# Designing a minibinder against a Leptotrichia Sel1 repeat protein

The surface this binder covers is a mostly helical face of a Sel1 repeat protein from Leptotrichia, where aromatic and aliphatic side chains sit among polar and charged ones. The 81-residue minibinder meets it with its first two helices and the loop between them.

Target sequence: MKKWIYILFASLLLAACSKTDSGYDALEKGLIGILEKKDYEYIMKNINDSAKAGNEDVYGLAYTYLAENGTMFFNKYMKKSKGIAEYYQALLLQQTNGDETQILDLLESATKQGNIKAYYMIGNIYENKLEFTKAQEYLKKGKDAGEIYALYSYEYNKNLMNFYKRIEELNKS

Starting binder: MSLKAIYFLKAAGLIVDEIKSPEKRMEAIRMAAYDVVGDNKELQKELIKLGAAYVDSADKNGKENSGEKRDKIIKFLEEND

Modelled complex:
Amino acid sequence: MKKWIYILFASLLLAACSKTDSGYDALEKGLIGILEKKDYEYIMKNINDSAKAGNEDVYGLAYTYLAENGTMFFNKYMKKSKGIAEYYQALLLQQTNGDETQILDLLESATKQGNIKAYYMIGNIYENKLEFTKAQEYLKKGKDAGEIYALYSYEYNKNLMNFYKRIEELNKS
Amino acid sequence: MSLKAIYFLKAAGLIVDEIKSPEKRMEAIRMAAYDVVGDNKELQKELIKLGAAYVDSADKNGKENSGEKRDKIIKFLEEND
């Protein structure tokens, strides 16, 4: 077997690796552009190029850079980002006192697209509403999917639900 | 922060929000302390004291302005884990 066949296979593996690094060049340009205070158009071109290439890390950068102005960007990538755009739009709405039904709908859509971080957020929303049974359903789903914050929250939420029932009884007496 | 501290502080927040009677608040603080440290009377006594200080501060000043009392609970529970 000729050695140059192995060179051909190595080239195919390198091409596969470069395809798995999609959008990181544009992500880096966007980040450096922000740090060097380049104009909005340059920064957003690179952020959009990164997202179009399928980069998953760009949404956190976009969230930080755009802040309250991020809605148009996240809407553009709904159902195209494995639920990551939905997650960050929900986070934005939560921080700006947005509509809770809309927040929950976005997070549900994120879970259906495989974004397991959304389980923890849904669980926290229901816990804060004192809907502990619903909170535990979502925290258990996150735990079972391997989401570390849902794992820790599931245990204390279970104990917190039992405590809440006890103080309800205390108030009646 | 430990799971014990997370639970106790969440329980204390519920006490502030849901119970207005000072006597019932103290009963609930004793319940939460027992849940965290069990039958250890020395740890119970201290945690109840710290919990009562937090609940009083959160009620009067708001939870967001009770960080000093909150941090004492975290430190105590981490030191006695």
């Amino acid at each position: 077997m000729k050695k140059w066949i192995y060179i051909l296979f190595a080239s195919l593996l390198l091409a596969a690796c470069s395809k798995t690094d999609s959008g990181y060049d544009a992500l880096e340009k966007g980040l450096i552009g922000i740090l060097e205070k380049k104009d909005y158009e340059y920064i957003m071109k690179n952020i959009n190029d990164s997202a179009k290439a399928g980069n998953e890390d760009v949404y956190g950068l976009a969230y930080t850079y755009l802040a309250e102005n991020g809605t148009m960007f996240f809407n553009k990538y709904m159902k195209k980002s494995k639920g990551i755009a939905e997650y960050y739009q929900a986070l934005l709405l939560q921080q700006t006192n947005g509509d809770e039904t809309q927040i929950l709908d976005l997070l549900e859509s994120a879970t259906k697209q495989g974004n397991i971080k959304a389980y923890y957020m849904i669980g926290n929303i229901y816990e804060n509403k004192l809907e502990f049974t619903k909170a535990q359903e979502y925290l258990k789903k996150g735990k079972d999917a391997g989401e570390i914050y849902a794992l820790y929250s599931y245990e204390y939420n279970k104990n917190l639900m039992n405590f809440y029932k006890r103080i309800e009884e205390l108030n009646k007496s | 922060m430990s799971l014990k501290a997370i639970y106790f502080l969440k329980a204390a927040g519920l006490i502030v929000d849901e119970i207005k009677s000072p006597e019932k608040r103290m009963e609930a603080i004793r319940m939460a302390a027992y849940d965290v440290v069990g039958d250890n009377k020395e740890l119970q006594k201290e945690l109840i004291k710290l919990g009562a200080a937090y609940v009083d501060s959160a009620d009067k000043n708001g939870k967001e302005n009770s960080g000093e009392k909150r941090d004492k609970i975290i430190k105590f529970l981490e030191e006695n884990d």

All structures and binding effects here come from computation, not measurement. Each variant is built on and compared with the best design so far, called the reference.

## 1. A11W + E18L + D35E

Binder A11 rests on target F163, E18 lies against target Y164 and I167 with a backbone hydrogen bond to N171, and D35 forms a salt bridge with target R166. In this variant, the predicted interaction is greatly weakened. No reliable binding mode emerges. Tryptophan may be too large for its slot, but the edits cannot be separated.

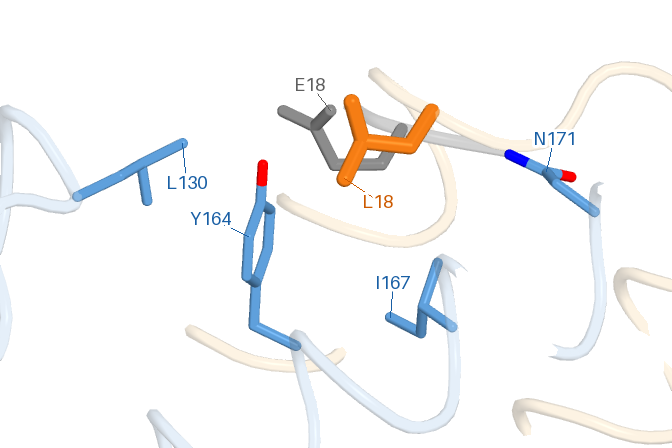
E18L near target Y164, I167 and N171, with the old side chain gray, the new one orange and target residues blue. Here and below, any dashes link polar atoms that lie close in one sampled model; a bond that most other predictions lack is treated as absent in the text.

## 2. I19E + E27P + M31A

Binder loop residue I19 touches target I167, while E27 and M31 in helix 2 touch target L170 and R166. The combination appears highly detrimental to predicted binding. The binder has no dependable placement, plausibly because two hydrophobic side chains go and proline disturbs the helix.

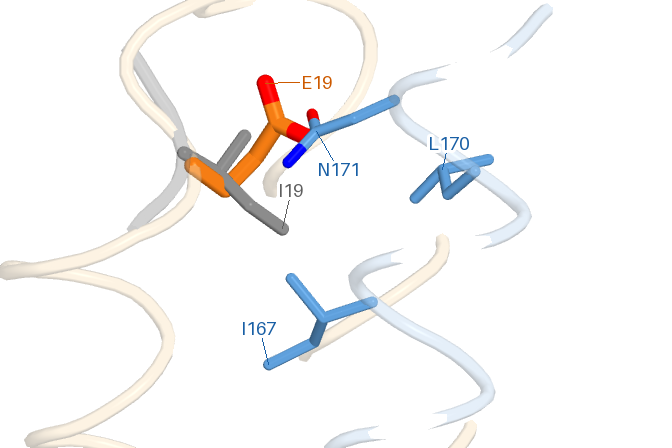
I19E beside target I167, L170 and N171.

## 3. L14F + D35S

Binder L14 nestles against target L160 and Y164, and D35 pairs with target R166. With these edits, the modelled complex is much weaker. F14 additionally reaches target L130 and F132, but S35 only grazes R166. The lost salt bridge or a poorly fitting ring could outweigh the added contacts.

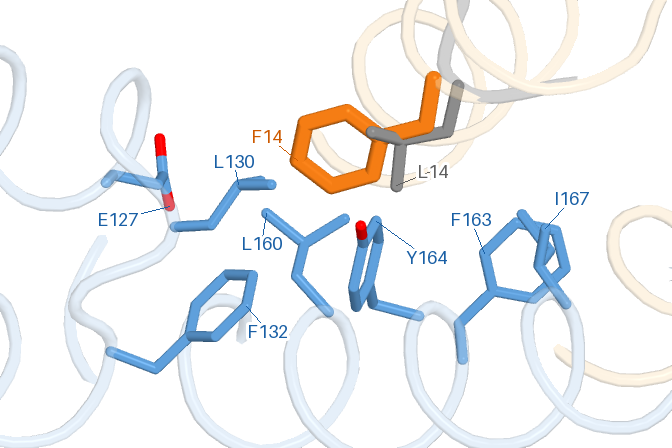
L14F among target L130, F132, L160 and Y164.

## 4. A11K + E18D

Binder A11 touches only target F163, while E18 contacts target Y164, I167 and N171. The pair is predicted to strengthen binding and becomes the reference.

K11 lies along target L160 and F163 and hydrogen bonds to N159, despite the like charge of R166 nearby. D18 keeps only the backbone bond to N171, and binder Y7 gains a hydrogen bond to target E127. Lysine's greasy stem and polar tip may suit this mixed patch, though neither edit is tested alone.

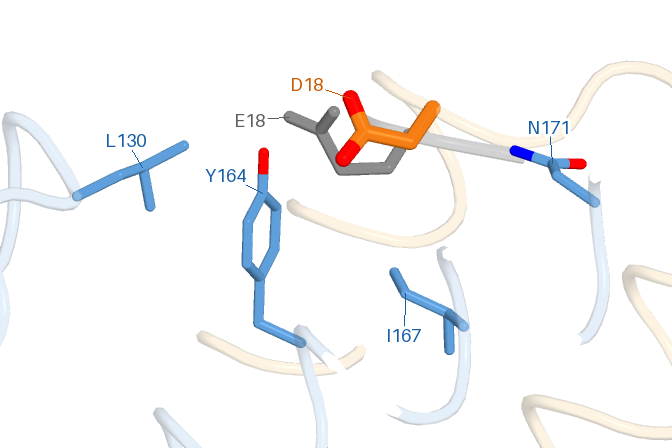
E18D near target Y164, I167 and N171.

## 5. I15L + D18G + K24E

Binder I15 sits on target F163, D18 bonds through its backbone to target N171, and K24 hydrogen bonds to the target backbone at L170, N171 and S173. Predicted binding is sharply diminished, and no convincing pose remains. Glutamate cannot donate lysine's hydrogen bonds and glycine may loosen the helix, but the cause is unresolved.

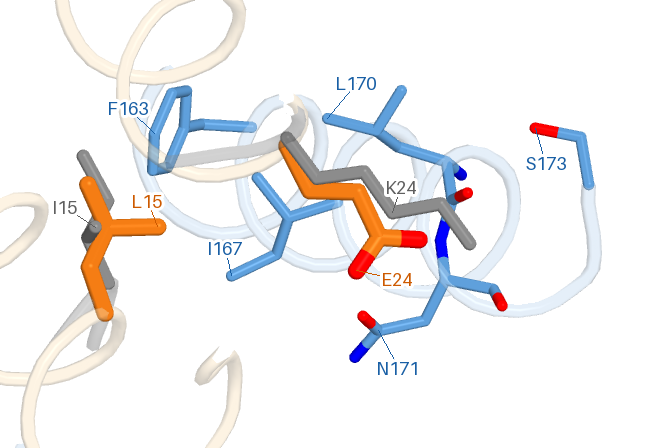
K24E and I15L overlaid on the reference pose, with target F163, L170, N171 and S173.

## 6. K11R + K24L + A28G

Binder K11 contacts target N159, L160 and F163, K24 holds the target backbone around N171, and A28 skims target F163, I167 and L170. The predicted outcome is a large loss of affinity. The model finds no trustworthy arrangement. Arginine near target R166 and glycine within helix 2 are both possible liabilities.

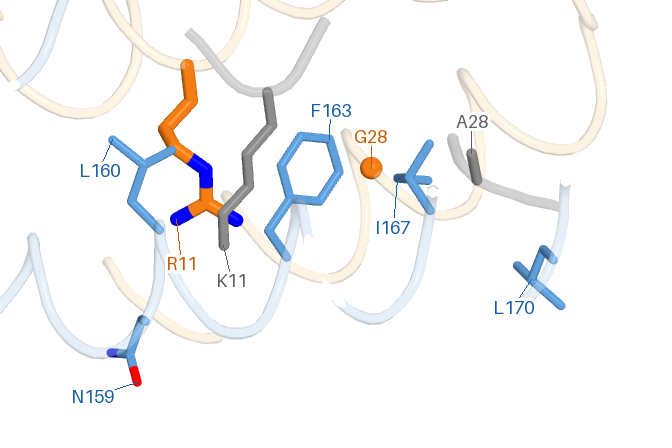
K11R and A28G with target N159, L160, F163, I167 and L170.

## 7. Y7D + L14I + K24E

Binder Y7 hydrogen bonds to target E127 and lies over Y156 and L160. Binder L14 touches target L130 and Y164, and K24 meets the target backbone. The modelled interaction is greatly weakened, leaving the pose uncertain. Replacing a ring with an acid near E127 is chemically unpromising, although K24E could also be responsible.

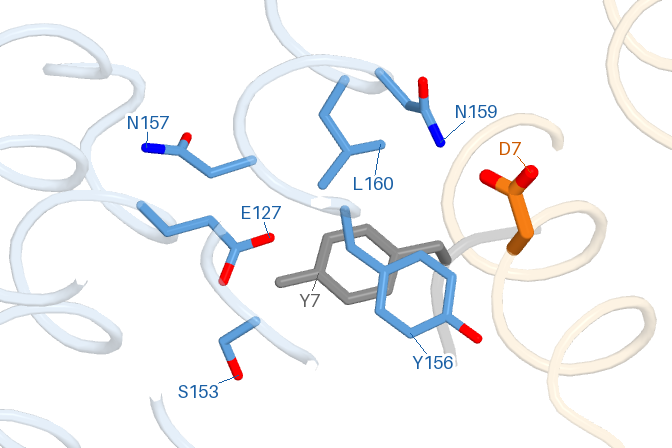
Y7D near target E127, Y156 and L160.

## 8. K10R + L14R

Binder K10 forms a salt bridge with target E127 and a hydrogen bond with N128, while L14 covers target L130 and Y164. These edits appear very damaging to predicted binding. R10 keeps the salt bridge but loses N128, and R14 loses L130. A charged group probably fits poorly where leucine meets hydrophobic surface.

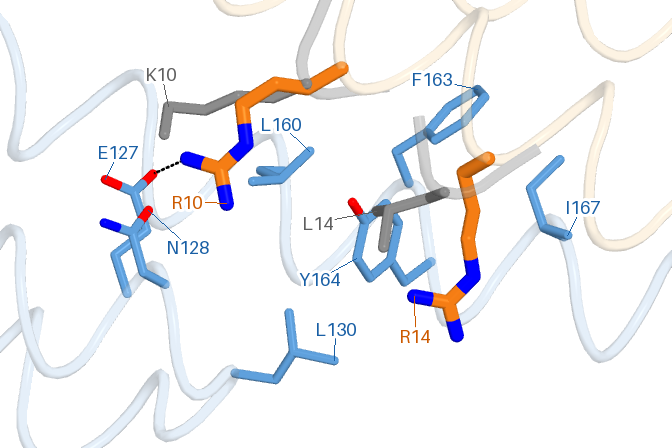
K10R and L14R with target E127, N128, L130 and Y164.

## 9. I19V + K24E + M31L

Binder I19 touches target I167, K24 bonds to the target backbone, and M31 leans on target F163 and R166. With these edits, the complex is predicted to be far weaker, with no settled pose. K24E has now accompanied this result three times, making it a suspect, though never an isolated one.

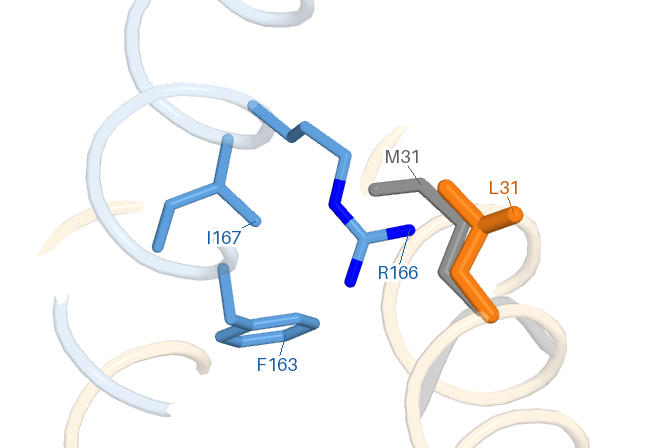
M31L overlaid on the reference pose, beside target F163, R166 and I167.

## 10. K11Y + V55I

Binder K11 bonds to target N159 and covers L160 and F163, while V55 in helix 3 has no consistent target contact. The pair is predicted to leave binding about unchanged, so the reference stays.

Y11 still covers L160 and F163 but loses the hydrogen bond, and the salt bridge from binder D35 to target R166 disappears. New packing by binder L14 and A28 may compensate. Neither polar contact seems indispensable.

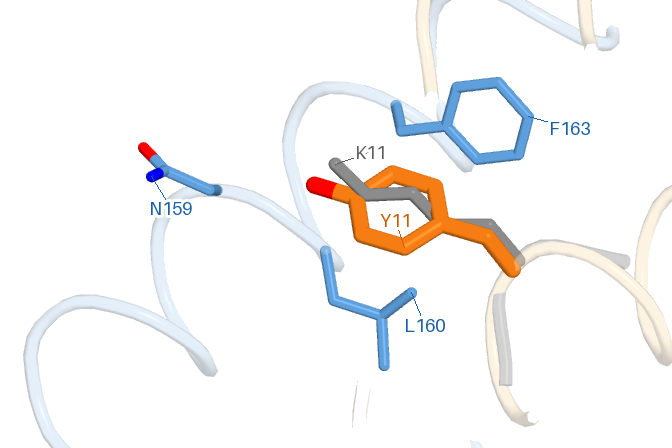
K11Y with target N159, L160 and F163.

## 11. K10R + E27P

Binder K10 engages target E127, N128 and L160, and E27 rests on target L170. Computed binding is greatly diminished. R10 again keeps the salt bridge without the N128 bond, while P27 scarcely reaches L170. Arginine may fit the polar site less well, and proline likely distorts helix 2.

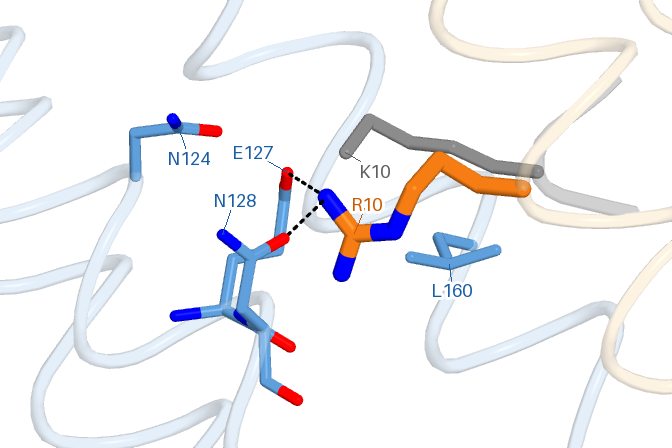
K10R near target N124, E127, N128 and L160.

## 12. L3Q + K11P

Binder L3 lies against target Y152 and Y156, and K11 spans target N159, L160 and F163. A large loss of affinity is predicted. Q3 merely brushes Y152, P11 lacks the N159 bond, and binder Y7 loses target E127 and L160. Poorer aromatic coverage and a proline in helix 1 could both contribute.

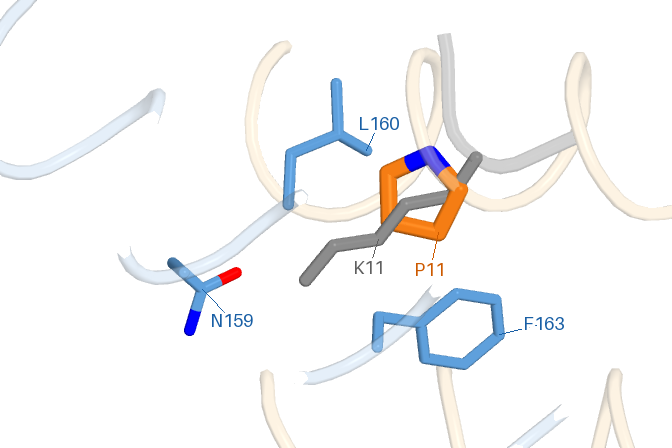
K11P beside target N159, L160 and F163.

## 13. L3N + Y7R + M31E

Binder L3 touches target Y152 and Y156, Y7 spans target E127, Y156 and L160, and M31 meets target F163 and R166. The predicted interaction is much weakened. N3 has no lasting contact and R7 keeps only Y156. Binder E31 and E27 both gain salt bridges to R166, which apparently cannot repay the lost packing.

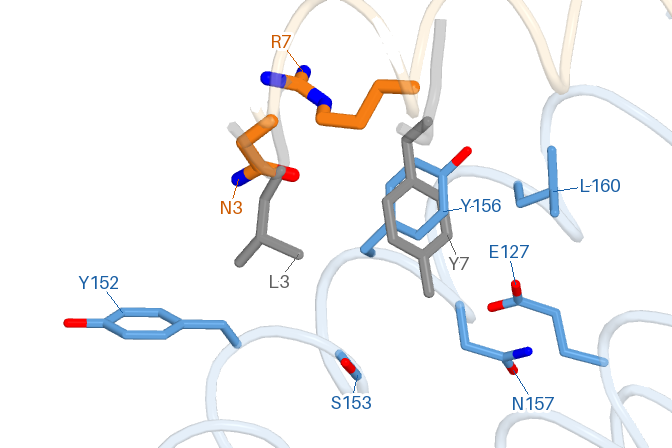
Y7R and L3N with target E127, Y152, Y156 and L160.

## 14. Y7I + K11I

Binder Y7 and K11 flank target L160 and hydrogen bond to target E127 and N159, respectively. The pair appears strongly detrimental to predicted binding, and no credible pose is found. Isoleucine is shorter than either residue and its side chain cannot hydrogen bond, so hydrophobicity alone seems insufficient.

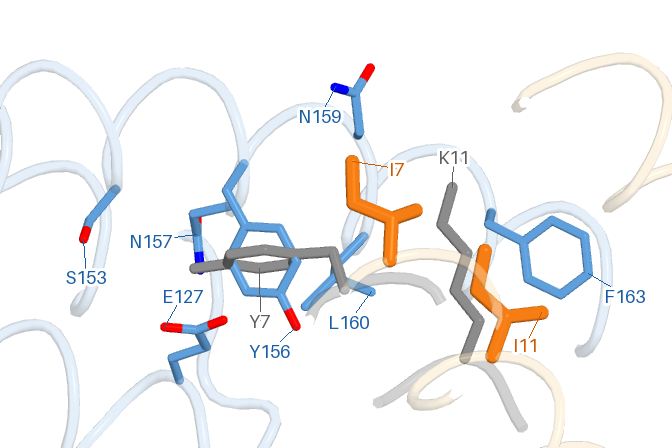
Y7I and K11I with target E127, Y156, N159, L160 and F163.

## 15. K11I + D18E

Binder K11 contacts target N159, L160 and F163, and D18 makes a backbone bond to target N171. With these edits, the modelled complex is far weaker. E18 regains target Y164 and I11 keeps L160 and F163, but the N159 bond goes and binder Y7 loses target E127. Since tyrosine is tolerated at position 11 without that bond, isoleucine's branched shape may be the problem.

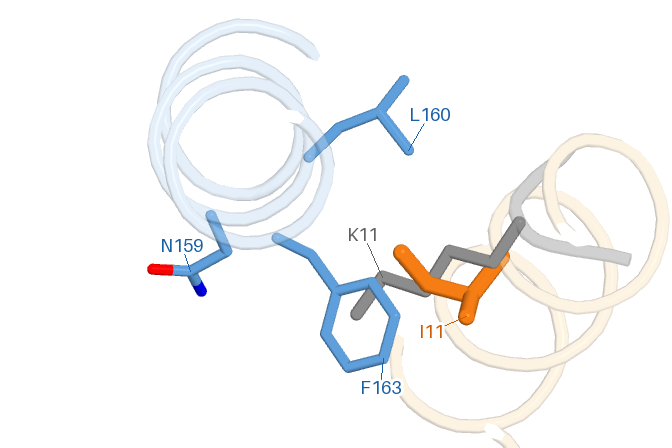
K11I beside target N159, L160 and F163.

## 16. L3F + D18I + K24L

Binder L3 touches target Y152 and Y156, D18 holds only target N171, and K24 rests on target L170 while bonding to the nearby backbone. These edits are predicted to strengthen binding and form the new reference.

F3 extends to target Y149 and S153. I18 packs against target Y164, I167 and N171 and retains the backbone bond, while L24 keeps L170. Broader hydrophobic coverage probably explains the gain, though the credit is shared. K24's hydrogen bonds seem dispensable here, so their loss alone is unlikely to explain the earlier setbacks.

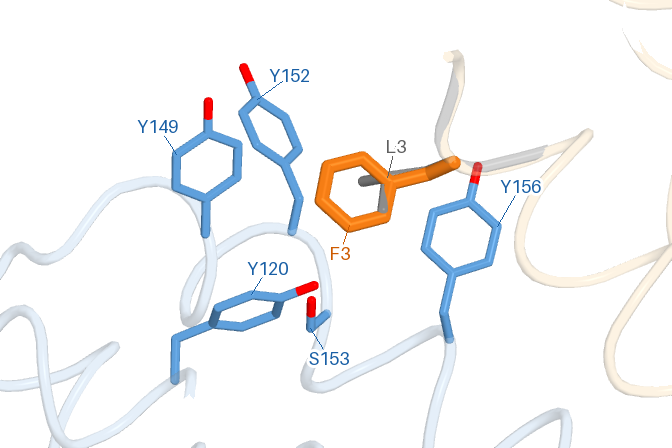
L3F among target Y149, Y152, S153 and Y156.

## 17. F3I + K11Y + E42D

Binder F3 covers target Y149, Y152, S153 and Y156, K11 spans target N159, L160 and F163, and E42 in helix 3 makes no regular target contact. Predicted binding is diminished. I3 loses Y149 and S153, and Y11 loses the N159 bond. K11Y was tolerated earlier, which points toward the missing ring without proving it.

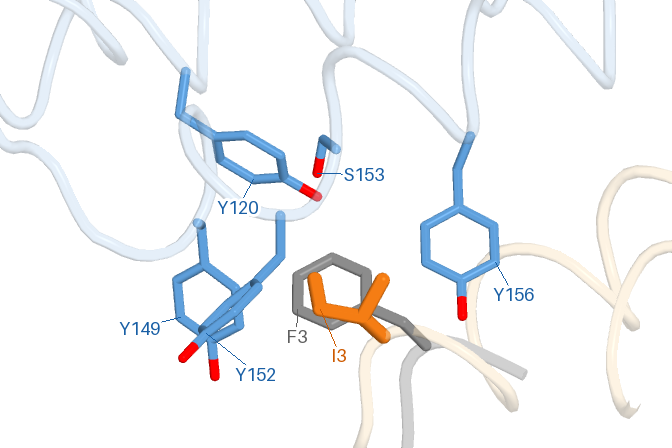
F3I among target Y149, Y152, S153 and Y156.

## What this target wants

The best design is variant 16, which carries L3F + A11K + E18I + K24L relative to the start. It has a confidently modelled interface and is predicted to bind far better than the starting binder.

Final binder: MSFKAIYFLKKAGLIVDIIKSPELRMEAIRMAAYDVVGDNKELQKELIKLGAAYVDSADKNGKENSGEKRDKIIKFLEEND

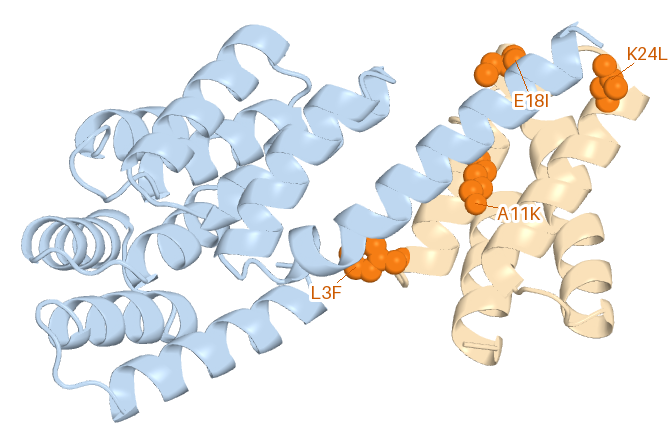
The final complex, with the target pale blue, the binder pale orange and the changed side chains as orange spheres.

Binder helix 1 carries most of the interface. The predictions favor phenylalanine at position 3 against the target's tyrosines, tyrosine at 7 across target E127, Y156 and L160, and lysine at 10 for target E127, N124 and N128. Position 11 suits lysine, or possibly tyrosine, over target L160 and F163.

Further along, they favor aliphatic side chains: binder L14, I15, I18, I19 and L24 cover target L130, L160, F163, Y164, I167 and L170. Binder M31 and D35 meet target R166, though extra salt bridges there do not rescue lost packing.

The predictions disfavor proline or glycine in the contact helices, polar residues at binder position 3, replacing Y7 or L14, arginine at 10, isoleucine at 11 and glutamate at 24. Because every variant combines edits, each of these preferences remains an inference.